# Shaping a nanobody against ribosomal protein L7Ae/L30e/S12e/Gadd45

The target is ribosomal protein L7Ae/L30e/S12e/Gadd45 from Bacillota: MQAVYKLLGLGQRSRSVVSGDEGVRAKLERHQARLVIVARDAAPATRRDFLVLSARYAVPCVEFGTKGELGIAVGKSPRAVLALLEDNLARRVLDLLERSEDGSV

The starting nanobody, numbered sequentially along its chain: QVQLVESGGGMVQPGGSLRLSCAASGFTFSYDITSWVRRAPGKGPEWVSYIQSFLFNTLYADSVKGRFTISRDNAKNTLYLQMNSLKPEDTALYYCARGDFERPGYDYWGQGTQVTVSS

Structure prediction before any mutation:
Amino acid sequence: MQAVYKLLGLGQRSRSVVSGDEGVRAKLERHQARLVIVARDAAPATRRDFLVLSARYAVPCVEFGTKGELGIAVGKSPRAVLALLEDNLARRVLDLLERSEDGSV
Amino acid sequence: QVQLVESGGGMVQPGGSLRLSCAASGFTFSYDITSWVRRAPGKGPEWVSYIQSFLFNTLYADSVKGRFTISRDNAKNTLYLQMNSLKPEDTALYYCARGDFERPGYDYWGQGTQVTVSS
């Protein structure tokens, strides 16, 4: 899963990732989000809120990483939620998440 | 081109059950999401349930939790909504809606299937 964190870091530097509750909500509401990532240790209310909001806007929503790991990947304090803003980035991340469940490299 | 066709609606008495189907044709998205949305007479659209085609996340509106079950058969490219313990307030036109992350929102909608719960 190291590759996912590298992609998140690259996306942050290229302004293709936004993090934090308000930032992600804004991108969803503006139809700019393509994938929402919620930390596995996010509060249950946060997870539900972003799953509901993502469903409203037809955006995929996945659980991945911890708040600490997501924060490190994007060069920030712990983050419960991220959004990917670009199709190709979102597809690459989803492909890696699906492959890691099989353990392939 | 994706087409969505709902079926399985009808009239039932309170407490009854129905199973809605939504058949998709055209092409297959790898990471699509689908929802059931309903519109009761004189009301705006109400989201009912959601399923991702991957990682198997599901979600339900509080008003249907415990009574409705969403499922998907990826081999048949078909979405289902099992509706149990139906109430008069479930009366609505039920739409299947599909989106992917390449475009904002639910880009593909069926024509809807009518569910009427009356006694």
């Amino acid at each position: 899963m190291q590759a996912v964190y590298k992609l998140l870091g690259l996306g942050q530097r290229s302004r293709s990732v936004v993090s934090g509750d308000e930032g992600v909500r804004a991108k969803l509401e503006r139809h700019q989000a393509r994938l929402v990532i919620v930390a596995r240790d996010a509060a249950p209310a946060t997870r539900r809120d972003f799953l509901v909001l993502s469903a409203r806007y037809a955006v995929p929503c996945v659980e991945f990483g911890t708040k600490g790991e997501l924060g490190i990947a994007v060069g920030k304090s712990p983050r419960a939620v991220l959004a990917l803003l670009e199709d190709n980035l979102a597809r690459r991340v989803l492909d890696l998440l699906e492959r890691s469940e099989d353990g392939s490299v | 081109q994706v087409q969505l066709v709902e079926s399985g609606g009808g009239m039932v008495q309170p407490g009854g059950s129905l199973r809605l189907s939504c058949a998709a044709s055209g092409f297959t998205f790898s990471y699509d999401i689908t929802s059931w949305v309903r519109r009761a007479p004189g009301k705006g659209p109400e989201w009912v349930s959601y399923i991702q085609s991957f990682l198997f996340n599901t979600l339900y509106a509080d008003s249907v939790k415990g009574r409705f079950t969403i499922s998907r058969d990826n081999a048949k490219n078909t979405l289902y909504l099992q509706m149990n313990s139906l109430k008069p307030e479930d009366t609505a036109l039920y739409y299947c809606a599909r989106g992917d992350f390449e475009r904002p929102g639910y880009d593909y909608w069926g024509q809807g299937t009518q569910v009427t719960v009356s006694s």

All structures and changes in binding described here are computed predictions, not experimental observations.

## The binding loops and target P60

The first step pairs D100S with F101L in the binder's CDR3, and the modelled interface improves. L101 keeps the backbone hydrogen bond to target R34 and the packing against P60, A90, R91 and L94, but no longer packs against R34 or D87. Binder D100 only grazed target A58, and S100 has no lasting contact. Either replacement could be responsible, and both enter the working design.

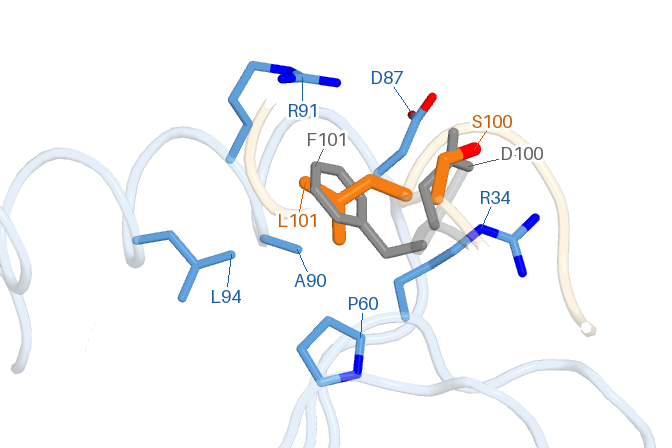
F101L and D100S near target R34, P60, R91 and L94, with old side chains gray, new ones orange and target residues blue. Throughout, dashed lines are the polar contacts of just the one model drawn; some don't hold up in repeat predictions, and the text doesn't count them.

Combining Y31P in CDR1 with Y50F in CDR2 ranks far lower. Binder Y31 lay against target R91, L94, D95 and E98 and hydrogen-bonded to D95, while Y50 touched L51 and A55. The variant cannot be placed reliably, so its contacts are unknown. Proline may cost both the ring's packing and the loop's shape, but its effect is not isolated.

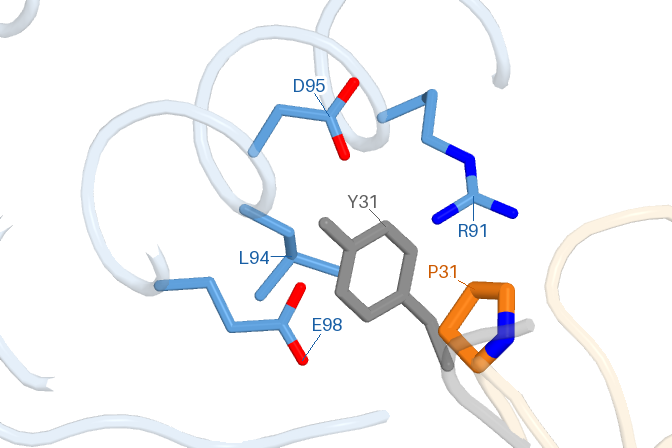
Y31P with target R91, L94, D95 and E98.

I33V, in CDR1, comes out ahead in the prediction and joins the working design. Valine, one carbon smaller, still rests on target A58 and P60 but no longer reaches V59. The contacts do not explain the gain.

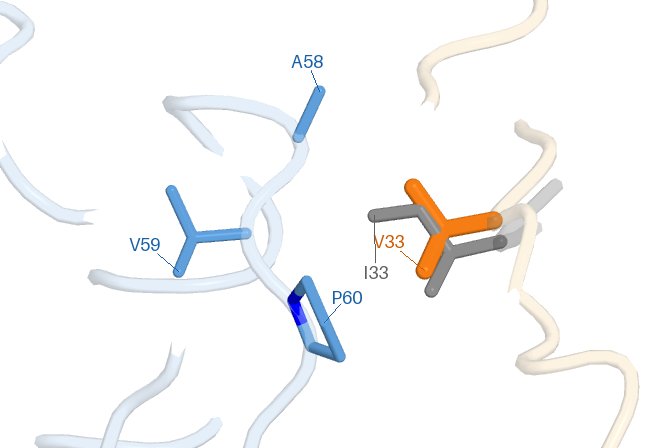
I33V beside target A58, V59 and P60.

With Y50V and Q52I together in CDR2, the modelled interface deteriorates. V50 still touches target A55. I52 keeps contact with target P60, adds packing on L51, A55 and C61, and bonds backbone to backbone with C61. Losing the glutamine amide or the tyrosine ring may outweigh these additions, and the pair is dropped.

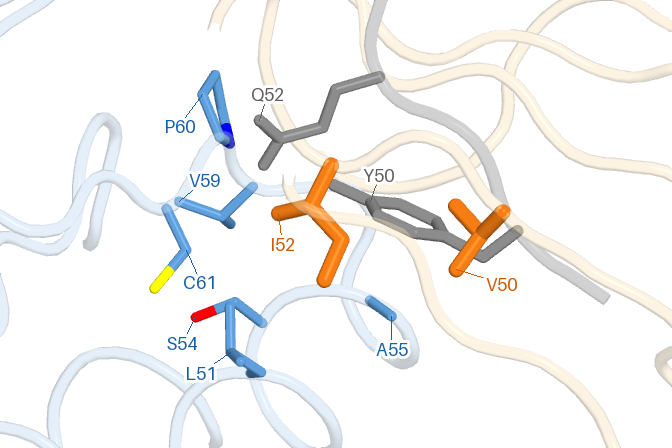
Q52I and Y50V near target L51, A55, P60 and C61.

## Side chains of CDR1 and CDR3

S30K in CDR1 leaves the prediction about level. Serine only brushed target R91, whereas lysine forms salt bridges with target D95 and E98. Exposed charge pairs often do little more than repay the cost of shedding water, which may apply here. S30 stays.

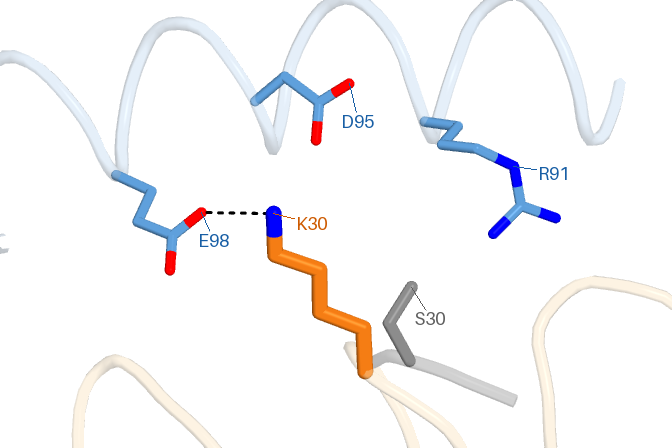
S30K with target R91, D95 and E98.

D107N in CDR3 ranks about the same as the working design and is not kept. Neither the acid nor its neutral amide makes steady contact with the target.

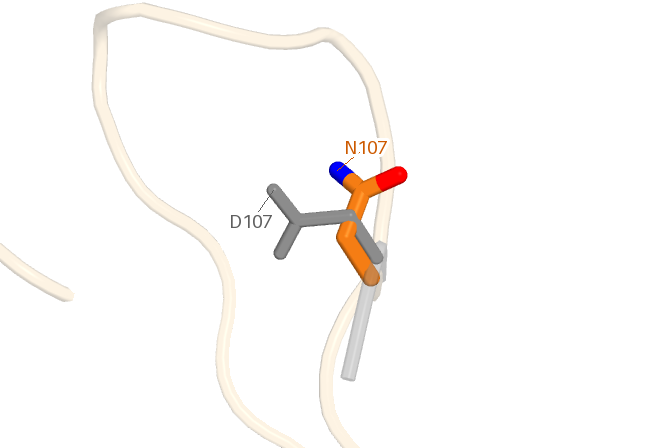
D107N, with no target residue close enough to draw.

Y106R, also in CDR3, is expected to hurt binding greatly. Tyrosine leaned on target A58 and hydrogen-bonded to the backbone of A55, while arginine instead engages target H31. Elsewhere, binder N57 loses target L51 and C61, and binder L59 loses V52. Despite some new contacts, the result suggests that Y106 helps seat the whole nanobody, and it is retained.

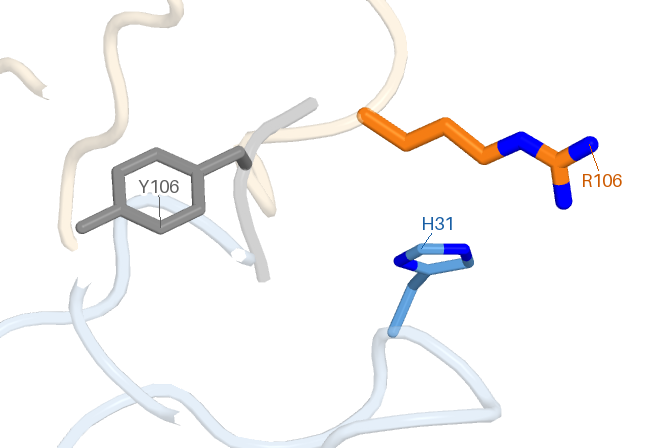
Y106R near target H31, with the old binder laid onto the new pose.

Back in CDR1, V33F makes no clear difference to the ranking. Phenylalanine covers the same target residues, A58 and P60, with gains and losses elsewhere. The site apparently tolerates a large nonpolar group, so size alone cannot explain valine's advantage over isoleucine. V33 remains.

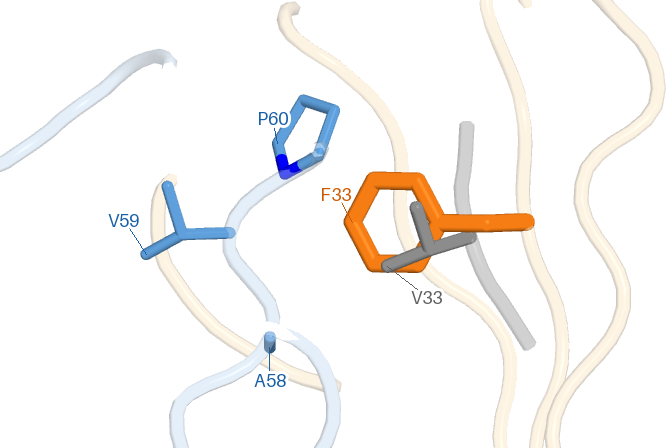
V33F beside target A58, V59 and P60.

## The target helix around L94

The next step joins Y31H in CDR1 to L101Q in CDR3, giving a design less likely to bind, by the model. H31 keeps a hydrogen bond to target E98 but loses those to D95. Q101 holds only target P60, giving up R91, L94 and the bond to R34. Both replacements thin the contact with this helix, so either could be at fault.

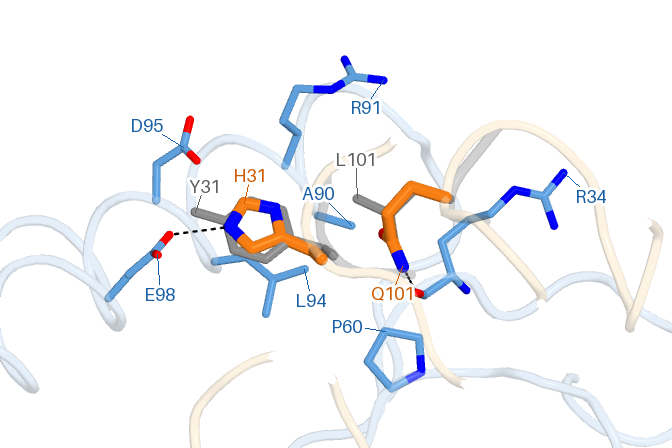
Y31H and L101Q with target R34, P60, L94, D95 and E98.

N57Y in CDR2 together with L101R comes out behind in the prediction. The new tyrosine touches target L51 and C61 but lacks asparagine's hydrogen bond to the C61 backbone. Binder R101 gains a salt bridge to target D87, yet loses L94 and the R34 bond and sits near positively charged R91. Repulsion and lost packing plausibly contribute.

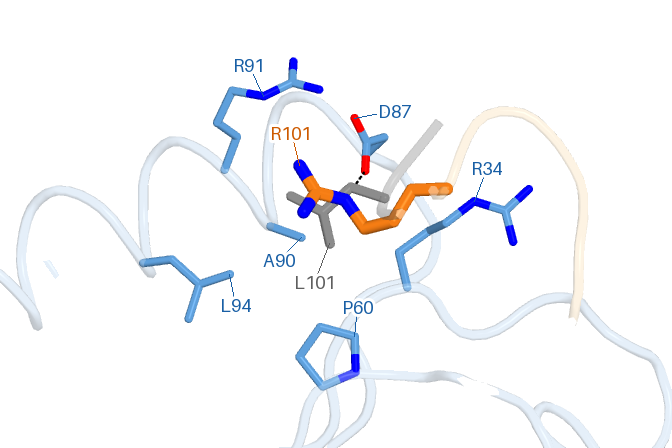
L101R among target R34, P60, D87, R91 and L94.

On its own, Y31K ranks lower. Lysine forms salt bridges with target D95 and E98 and still touches L94, whereas tyrosine packed against all three and hydrogen-bonded to both acids. A ring with a polar tip seems to suit this patch better than a flexible opposite charge.

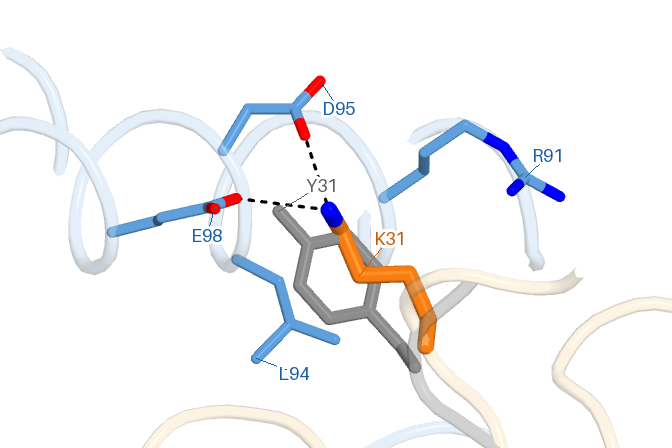
Y31K facing target R91, L94, D95 and E98.

When CDR3 takes L101Y and G105I, the modelled interface deteriorates. Y101 spreads over more of the target, including D87, but the backbone hydrogen bond to R34 disappears. Binder position 105 only skims target Y57 and A58 either way, although isoleucine could restrict the loop's shape. The two effects cannot be separated, and the working design is unchanged.

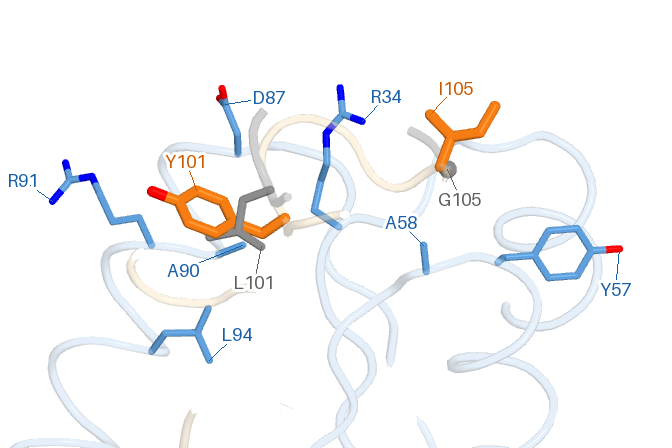
L101Y and G105I near target R34, Y57, A58, D87 and L94.

## CDR2 and the neighbouring loops

Y50L in CDR2 is expected to hurt. Leucine touches target A55 as tyrosine did, but binder N57 loses target L51. New framework contacts, including a salt bridge from binder D62 to target R48, do not compensate. The ring may support its neighbours, though the contacts leave this uncertain.

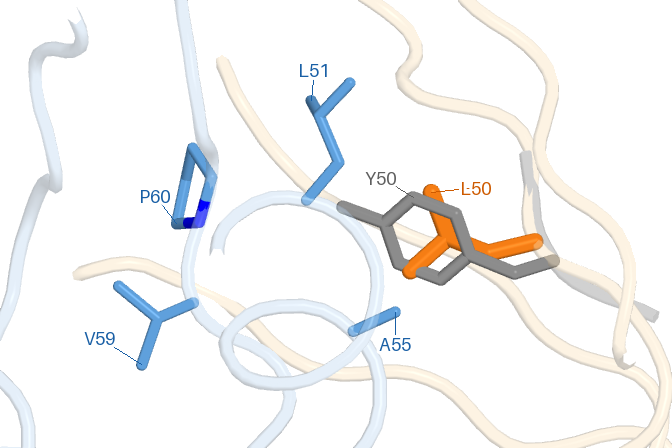
Y50L with target L51, A55, V59 and P60.

F54I, in the same loop, comes out roughly even in the prediction and is not adopted. Isoleucine keeps target L94 and trades P60 for E98, suggesting that a nonpolar side chain can serve here without a ring.

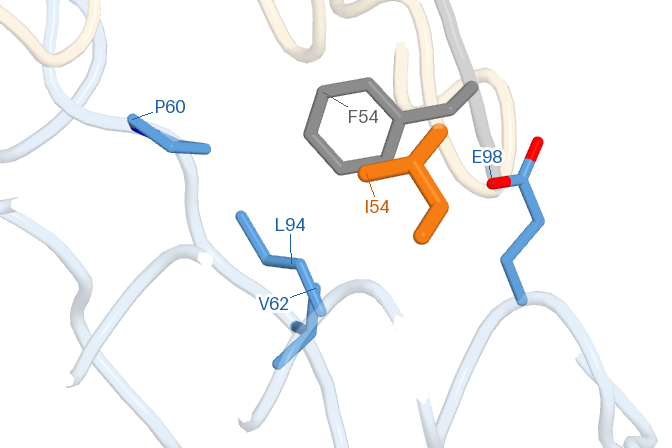
F54I near target P60, V62, L94 and E98.

Reversing a CDR3 charge with E102R leaves the ranking essentially unchanged. The salt bridge to target R91 goes, and arginine merely grazes target R34 and D87. That bridge appears dispensable, though E102 stays.

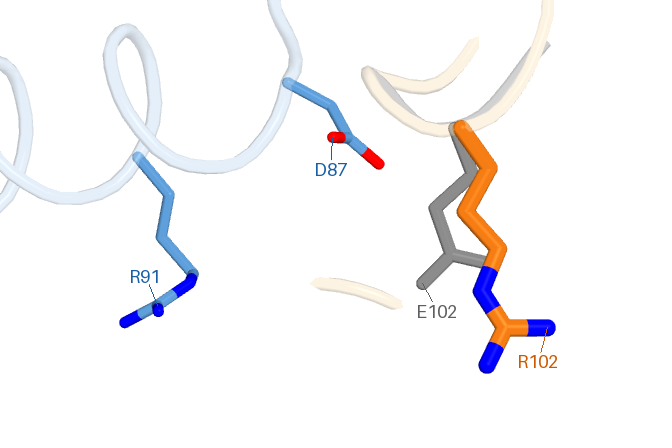
E102R beside target D87 and R91.

L55D in CDR2 makes the nanobody far more likely to bind, by the model, and is carried forward. Leucine lay against target V62 and E101, while aspartate scarcely reaches C61 and V62. Binder F54 moves from target P60 to L97 and E98, binder R103 gains a backbone hydrogen bond to target R34, and binder N57 loses its bond to C61. The benefit probably comes from this resettling, since aspartate itself contacts so little.

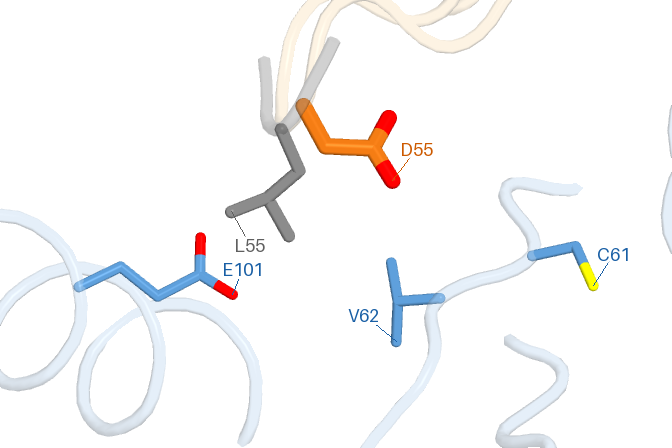
L55D with target C61, V62 and E101.

V33S in CDR1 falls far behind in the prediction. Serine keeps target A58 but loses P60, and binder R103 loses its bond to target R34. Isoleucine, valine and phenylalanine all reached P60, so a small polar group seems a poor cover for this nonpolar patch.

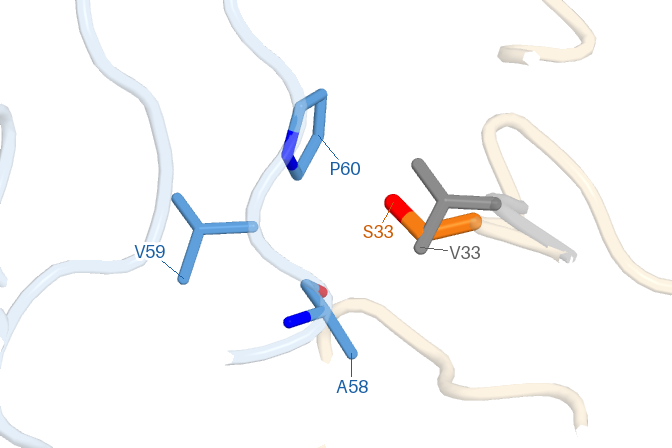
V33S beside target A58, V59 and P60.

## What the target wants from a binder

The best design carries I33V, L55D, D100S and F101L, and ranks far higher than the start in the prediction: QVQLVESGGGMVQPGGSLRLSCAASGFTFSYDVTSWVRRAPGKGPEWVSYIQSFDFNTLYADSVKGRFTISRDNAKNTLYLQMNSLKPEDTALYYCARGSLERPGYDYWGQGTQVTVSS

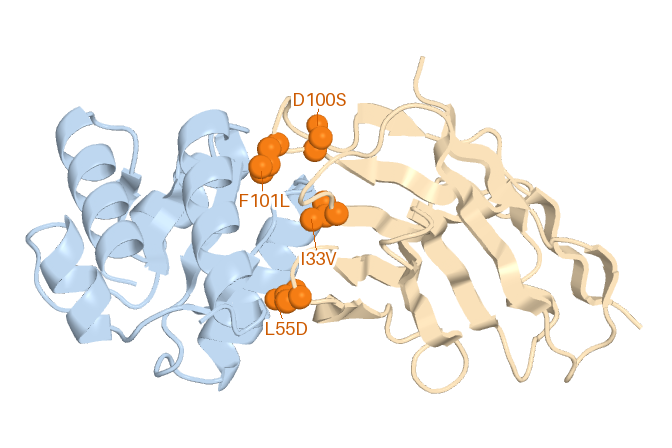
The whole final complex, with the target pale blue, the binder pale orange and side chains that differ from the start as orange spheres.

The predictions favor a binder that covers both the target's A55 to V62 stretch and its helix around L94. On the first, binder position 33 needs a nonpolar side chain that reaches P60, with valine and phenylalanine ahead of isoleucine. Y106 bonds to the target backbone at A55, and tyrosine is preferred to leucine at binder position 50.

On the helix, the model favors binder Y31, which combines packing with hydrogen bonds to D95 and E98, and accepts phenylalanine or isoleucine at 54. Binder L101 spans target P60 and L94 while its backbone bonds to R34, although it was never changed alone. At binder position 55, aspartate is strongly preferred to leucine, apparently through its effect on other contacts.

The predictions argue against serine at 33, arginine at 106 and lysine at 31, and less certainly against proline at 31 or polar side chains at 101. They give no reason to chase salt bridges, since no step that adds one comes out ahead.